Target, an FHA domain-containing protein from Pseudomonadota: MGRRRPHAAAALPASSGSDSGRTERLVRRQIGIDPVVGWLVCLAGPERGADYRLHSERNFIGRGEGMDVRIASDKTVSRENHVSISFDPKKESFRLLPGGGRGLVYLNGEELVAPTPLADGDRIELGETLLLFVPLCGRGGFRWEAAPPPLVDAD

Starting design, a 67-residue helical minibinder: MSAEEELKKFVKTFERIIKELGLSEEKKKEVYKEMKKAEEYYKNGDLVGFYLSMEKLQDIIFKNKNR

Backbone model:
């Protein structure tokens, strides 16, 4: 990797006023938060009533222990990557992506054959499991990067 | 105004979850109480507090699961 942090100590340079925004980002990275961008809610199947958190980028869905969304009790779900959901934080959009295996996936009753946009309230079926998609983020949705107004001195 | 609009999206999302799960009136009251705390954190710019309140909301809603 050719992109190393150029300087660990930035306390003394006379030219330190060139980029204050990067300092704020470094502080936020120290907090180490990976916020949720949406949920899947199990409406039917062996894990009925369960929820699964979705985060930015790829969320792999399967029965296996290493999956981001683990549907462990439905043995008809593929162990690894039966289907996946991506959230692109730049475009603020979700997509449902079929896995490479034999397991079929239905989106609102229609077989998923290619990466397809996900919308609020979509229903995803895999194995014996039926999932409701509930976005928190997305275009027109909640934004973690939106700066709330300062209300410390509310008059 | 924009903070209020963002909070409406947050509230609407959890109201959908509550409706789909059919939570009892007691659970709904508990959720709305915690949602008010989350709103205060957000309005004050305390995103860590807001995130922690969201974690509590998820626990209240889903804590009766066998997980």
């Amino acid at each position: 990797m050719g992109r190393r942090r150029p300087h660990a100590a930035a306390a003394l340079p006379a030219s330190s006023g060139s980029d204050s925004g990067r300092t704020e980002r470094l502080v936020r990275r120290q907090i180490g938060i990976d916020p949720v961008v949406g949920w899947l809610v199990c409406l039917a199947g062996p894990e009925r009533g369960a929820d699964y958190r979705l985060h930015s980028e790829r969320n792999f869905i399967g029965r296996g222990e290493g999956m981001d969304v683990r549907i462990a009790s439905d043995k008809t779900v593929s162990r690894e990557n039966h289907v996946s959901i991506s959230f692109d934080p730049k475009k603020e959009s979700f997509r449902l992506l079929p896995g490479g295996g034999r397991g079929l996936v239905y989106l609102n009753g229609e077989e998923l054959v290619a990466p397809t946009p996900l919308a609020d309230g979509d229903r995803i079926e895999l194995g014996e499991t039926l999932l409701l998609f509930v976005p928190l983020c997305g275009r027109g949705g909640f934004r973690w990067e939106a700066a709330p107004p300062p209300l410390v001195d509310a008059d | 105004m924009s903070a209020e609009e963002e909070l409406k999206k947050f509230v609407k999302t959890f109201e959908r979850i509550i409706k789909e799960l059919g939570l009892s009136e007691e659970k709904k009251k508990e959720v709305y109480k915690e949602m008010k705390k989350a709103e205060e954190y957000y309005k004050n710019g305390d995103l860590v507090g807001f995130y922690l309140s969201m974690e509590k909301l998820q626990d209240i809603i889903f804590k009766n699961k066998n997980r």

The site combines a face of the target's strands (W39, V41, D51, R53, V134) with a loop region running from G140 to L151 that includes F142, W144 and several prolines. In the starting design, binder helix 1 runs past target F142, L136 and D120, helix 2 reaches target P148, and helix 3 extends from target W144 to W39 and R53. The structures and binding outcomes described here are all computed, and none has been measured.

Each mutant is compared with the baseline, the best design up to that point. Substitutions are always in the binder, and the target's residues are marked as such.

## Mutant 1: M54S/Q58E

M54S/Q58E leaves predicted affinity about unchanged, and the starting design remains the baseline. In helix 3, M54 lies against target V36, W39, L136 and W144, whereas the short, polar serine holds none of these. E58 keeps the glutamine's hydrogen bond to target W39 and forms a salt bridge with target R53, though it also sits near the like charge of target D51. A hydrophobic loss and an electrostatic gain may cancel, but this mutant cannot separate them.

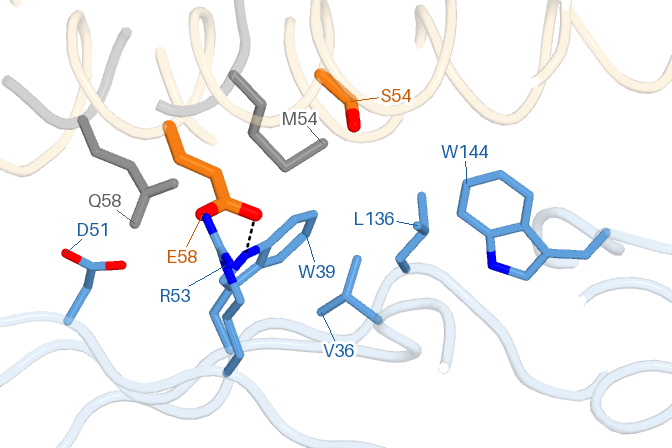
M54S/Q58E near target V36, W39, D51, R53, L136 and W144, with old side chains in gray, new ones in orange and target residues in blue. In every panel, a dashed line is a polar contact in that particular model; the text counts only contacts that most of the models share.

## Mutant 2: F62V

F62V is predicted to bind more weakly and is set aside. F62, late in helix 3, rests against target D51, and with valine the binder can no longer be placed reliably. A small β-branched side chain probably lacks the ring's reach, and it also suits a helix less well.

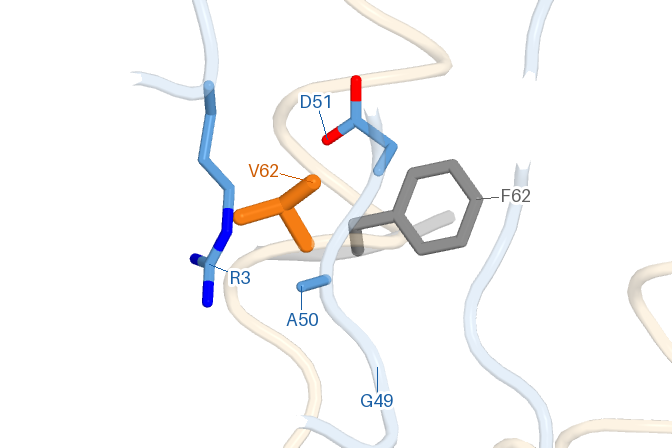
F62V beside target G49, A50 and D51.

## Mutant 3: L21R/F50I

With L21R/F50I, predicted affinity decreases, so the baseline stands. L21 in helix 1 has no consistent target contact, while F50 in helix 3 meets target F142 and W144. The mutant's binding mode is uncertain. Removing a ring from this aromatic cluster is a plausible cause, but a charge in place of L21 could also disturb the binder's fold.

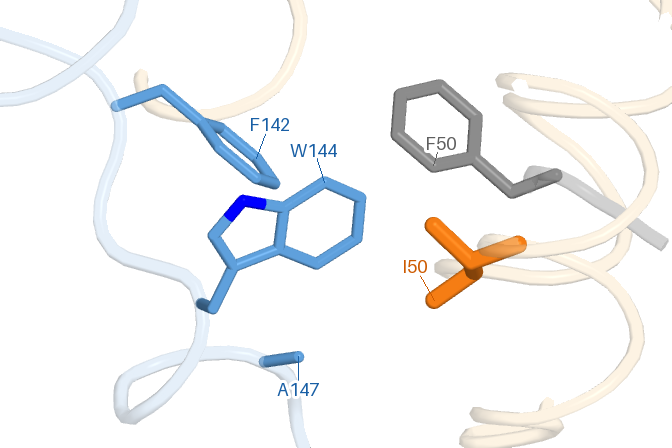
F50I with target F142, W144 and A147.

## Mutant 4: E6N/L57M

E6N/L57M brings a large predicted gain and becomes the baseline. In helix 1, N6 does what the glutamate did, touching target F142 and hydrogen-bonding to the backbone of target R143. Neither leucine nor methionine at position 57, in helix 3, engages the target consistently. Elsewhere, F10 gains target F142 and D59 forms a salt bridge with target R53, while M54 loses target L136. The helices may settle differently, but the contacts explain neither the size of the gain nor which substitution produces it.

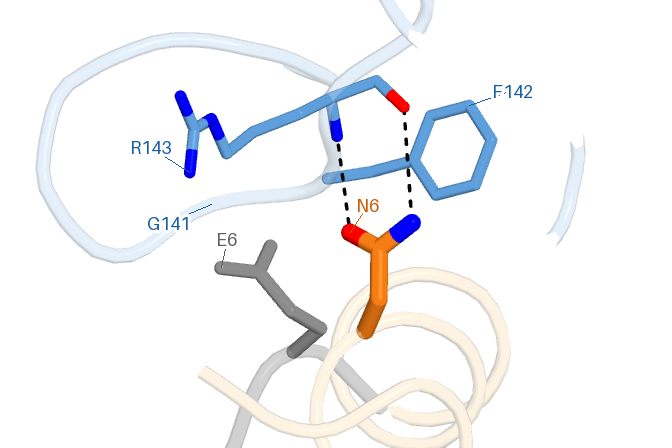
E6N against target G141, F142 and R143.

## Mutant 5: K9E/K43R

K9E/K43R scores level with the baseline and is not kept. K9 in helix 1 lies along target G140, G141 and F142 and hydrogen-bonds to the G140 backbone, whereas glutamate retains only the G141 contact. In helix 2, arginine loses the faint contact of K43 with target L151. Both lysines appear to contribute little.

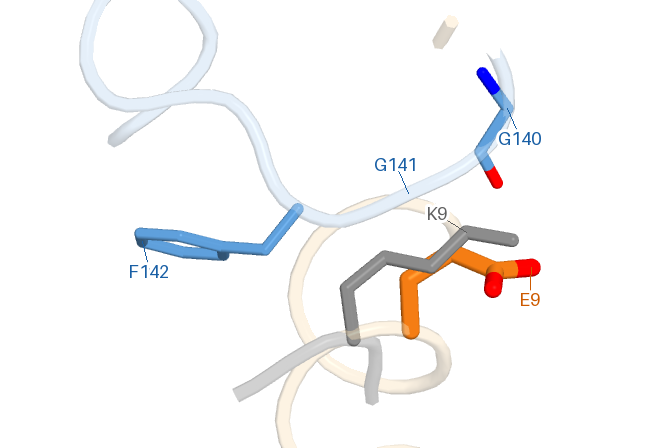
K9E alongside target G140, G141 and F142.

## Mutant 6: K43Y/F50R

K43Y/F50R is expected to be a much weaker binder and is discarded. Y43 reaches target P149, but R50 only grazes target F142 and W144, which the phenylalanine engaged fully, and Y42 loses target P148. The likeliest explanation is that a flexible, charged side chain fills the aromatic cluster poorly, although the tyrosine may share responsibility.

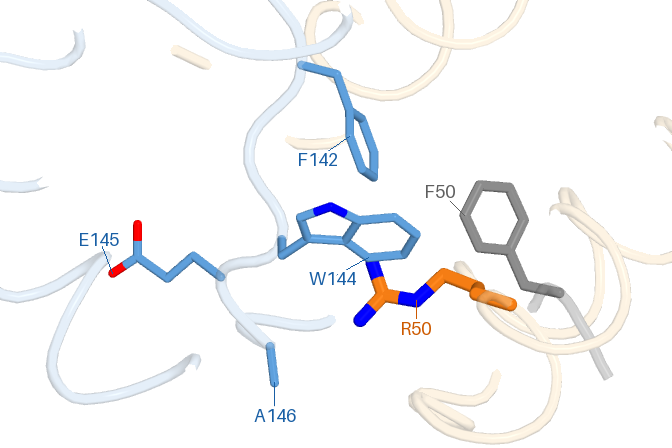
F50R near target F142, W144, E145 and A146.

## Mutant 7: Y42E/F62P

Predicted affinity falls sharply with Y42E/F62P, and neither substitution is retained. In the baseline, Y42 of helix 2 contacts target F142 and P148, and F62 covers target W39, V41 and D51. The mutant yields no dependable model of the complex. Either substitution could be responsible, since glutamate brings charge to a nonpolar patch and proline both removes a ring and tends to break helices.

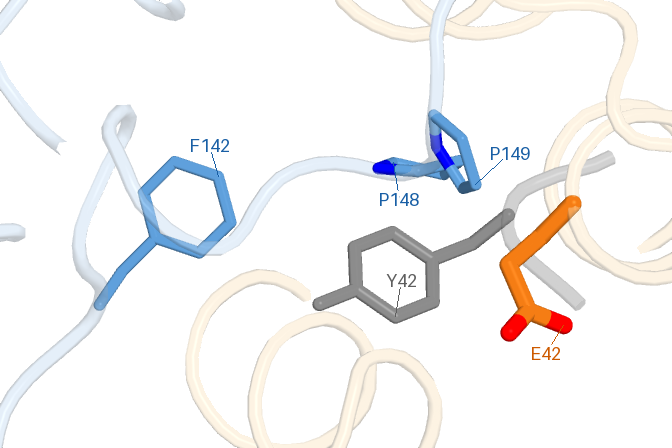
Y42E with target F142, P148 and P149.

## Mutant 8: E20R/L47M

E20R/L47M is predicted to bind more tightly, and both substitutions enter the baseline. E20 in helix 1 lies against target L132, while its arginine replacement forms a salt bridge with target D120. At the start of helix 3, L47 merely brushes target A147 and P148, whereas the longer methionine settles against P148. Better charge pairing and closer nonpolar contact are both reasonable sources of the gain, and their shares are unknown.

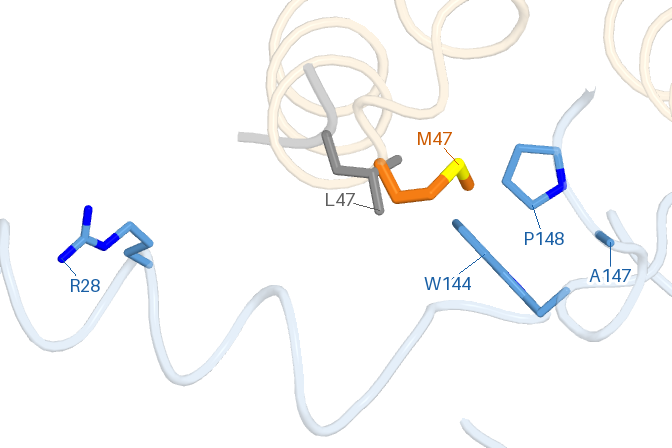
L47M near target W144, A147 and P148.

## Mutant 9: Y42F/F62M

Y42F/F62M gives a large predicted loss and is dropped. F42 keeps target F142 and adds P148, and M62 touches the same target residues as the phenylalanine: W39, V41 and D51. The only contact lost is between K65 and target G49, so the contacts do not account for the result. The tyrosine hydroxyl or the rigid ring at position 62 may matter, the latter being consistent with F62V.

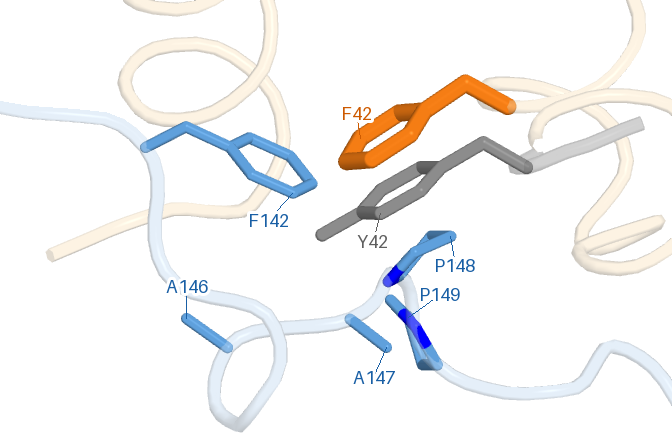
Y42F beside target F142, A147, P148 and P149.

## Mutant 10: A3F/F50D

A3F/F50D scores far below the baseline, which is retained. Near the start of helix 1, A3 skims target A147, P148 and P149, and the larger phenylalanine still only skims A147 and P149. D50 gives up the contacts with target F142 and W144 altogether. All three replacements of F50 accompany predicted losses, which suggests that the ring is important, although each comes with a second substitution.

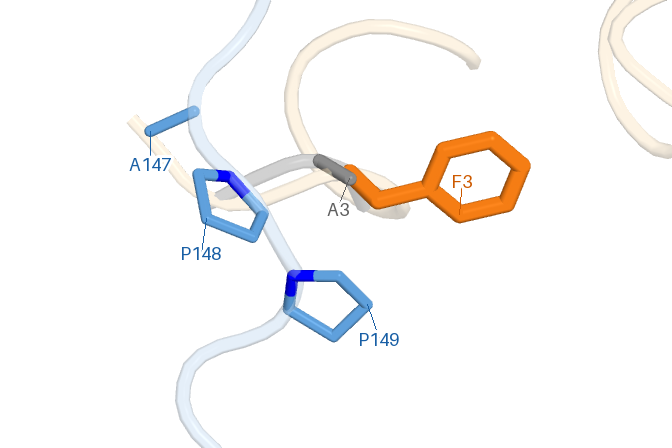
A3F next to target A147, P148 and P149.

## Mutant 11: K65M

K65M has no appreciable effect on predicted affinity and is not adopted. In the binder's C-terminal tail, methionine touches target G49 more lightly than lysine does. V48, M54 and N66 pick up target I31, L136 and G49, respectively, while Q58 loses its hydrogen bond to target R53. The charge at position 65 seems dispensable.

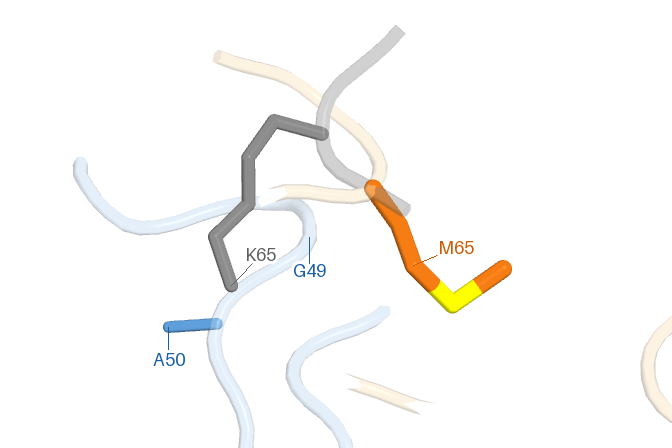
K65M by target G49 and A50.

## Mutant 12: L52Y/D59Y

L52Y/D59Y is expected to bind about as well as the baseline, which stays in place. These helix 3 substitutions remove the marginal contact of L52 with target V27 and the salt bridge between D59 and target R53. Neither tyrosine finds a lasting partner. The salt bridge therefore appears inessential, and the added rings offer no evident benefit.

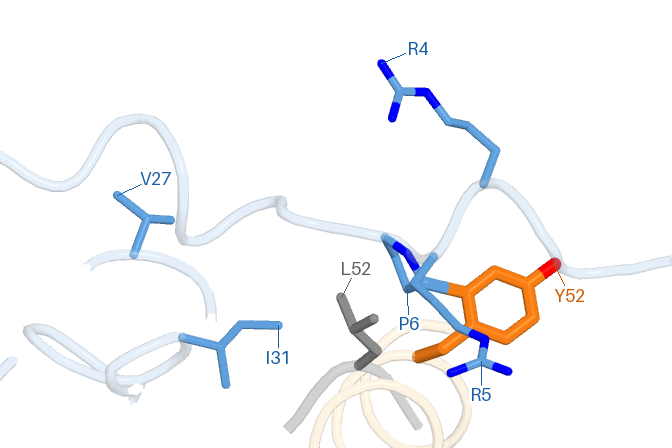
L52Y near target R4, R5, P6, V27 and I31.

## Mutant 13: I17L/K65R

Predicted affinity holds steady with I17L/K65R, and the pair is not carried forward. I17 in helix 1 contacts target W39 and V134, while leucine keeps only V134. R65 makes a fainter contact with target G49 than lysine does. Both substitutions preserve the side chain's chemical class, which may be why they are tolerated.

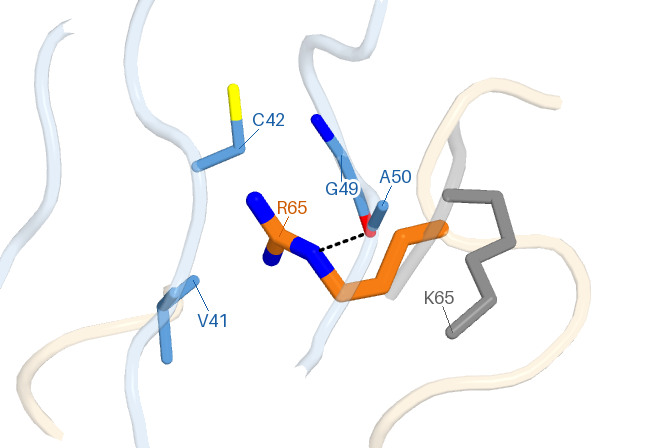
K65R with target V41, C42, G49 and A50.

## Mutant 14: Y51L/L52V

Y51L/L52V produces neither a predicted gain nor a loss, leaving the baseline as it is. Y51 in helix 3 contacts target I31 and W144, and leucine retains W144. V52 meets target A9 instead of grazing V27. M54 gains target W39, while Y42 loses target F142 and D59 loses its salt bridge to target R53. An aliphatic side chain seems adequate at position 51, at least alongside V52.

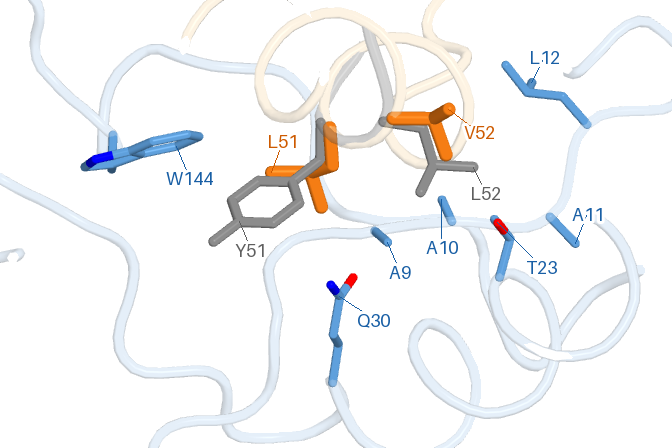
Y51L/L52V near target A9, Q30 and W144, with the old binder laid onto the new pose.

## Mutant 15: Y51D/N64S

Y51D/N64S is expected to be a weaker binder and is rejected. Aspartate loses target I31 and retains only a slight contact with target W144. Position 64, in the tail, has no regular partner before or after. M54 gains target L136, and K65 loses target G49. Taken with Y51L, this suggests that position 51 needs nonpolar bulk against the tryptophan, though a contribution from N64S cannot be excluded.

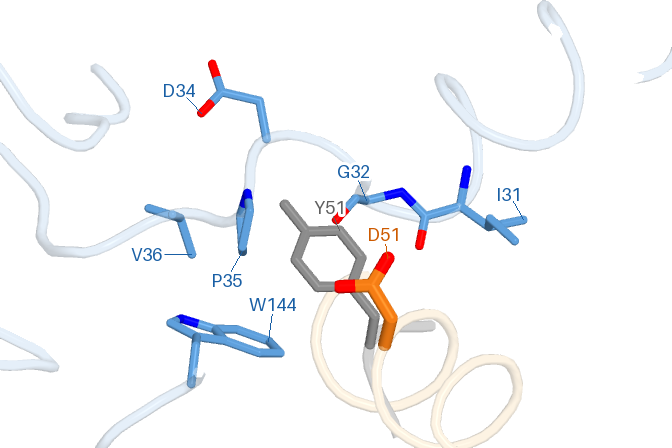
Y51D among target I31, P35, V36 and W144.

## Mutant 16: Q58E

Q58E increases predicted affinity and joins the baseline. Glutamate preserves the hydrogen bond and side-chain contact with target W39, and turns a hydrogen bond with target R53 into a salt bridge. Y51 and M54 gain target V36 and E55 comes against target R53, while D59 loses its salt bridge there and K65 loses target G49. This single substitution earns the credit, probably through charge pairing with the arginine. M54S may have masked the same benefit in mutant 1, although the baseline has changed since then.

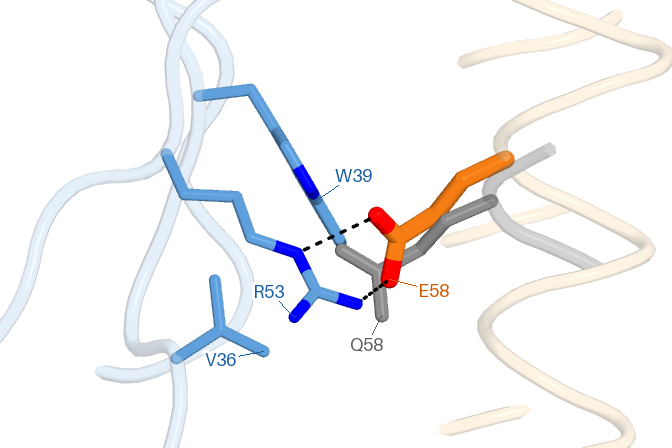
Q58E with target V36, W39 and R53.

## Mutant 17: M1Q

M1Q scores on a par with the baseline and is not kept. The N-terminal methionine rests against target R143, and glutamine preserves that contact while adding a hydrogen bond to the backbone of target G141. A bond made by a presumably mobile chain end may be worth little.

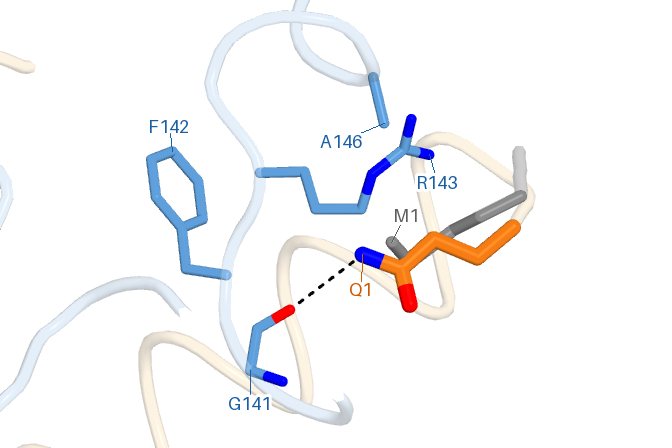
M1Q near target G141, F142, R143 and A146.

## The resulting design and the target's preferences

The best design overall is mutant 16, which carries E6N/E20R/L47M/L57M/Q58E. It is predicted to bind much more tightly than the starting design, with a confidently modelled interface.

Its sequence: MSAEENLKKFVKTFERIIKRLGLSEEKKKEVYKEMKKAEEYYKNGDMVGFYLSMEKMEDIIFKNKNR

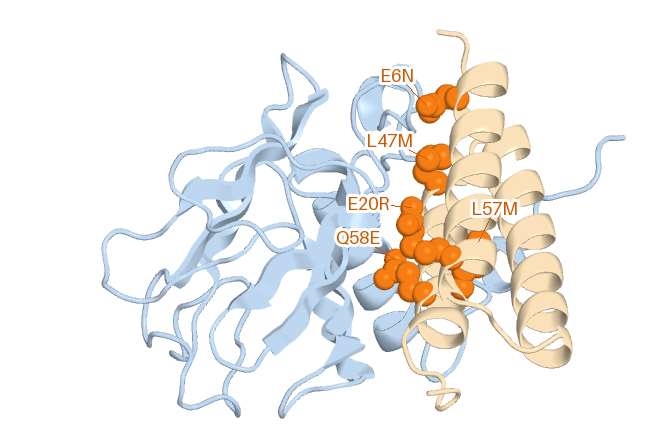
The whole final complex, with the target in pale blue, the binder in pale orange and side chains that differ from the start as orange spheres.

The predictions favor nonpolar side chains around target F142, W144 and P148: phenylalanine at binder position 50, tyrosine at 42, methionine at 47, and tyrosine or leucine at 51. Binder F10 and M54 extend this patch. On the strand face, they favor phenylalanine at 62 over target W39, V41 and D51, with isoleucine or leucine at 17 against target V134.

Around these patches, the predictions favor complementary polar groups. Binder E58 links target W39 and R53, supported by E55, and binder R16 and R20 pair with target D120. The largest predicted gain comes from N6, which bonds to the target R143 backbone, together with M57. Of the retained substitutions, only Q58E is tested alone.

The models argue against charged residues at binder positions 42, 50 and 51 and against replacing the rings of F50 or F62. Even the conservative pair Y42F/F62M brings a large predicted loss. The substitutions tried at positions 1, 9, 52, 59 and 65 make little predicted difference, so these positions appear to leave the most room for variation.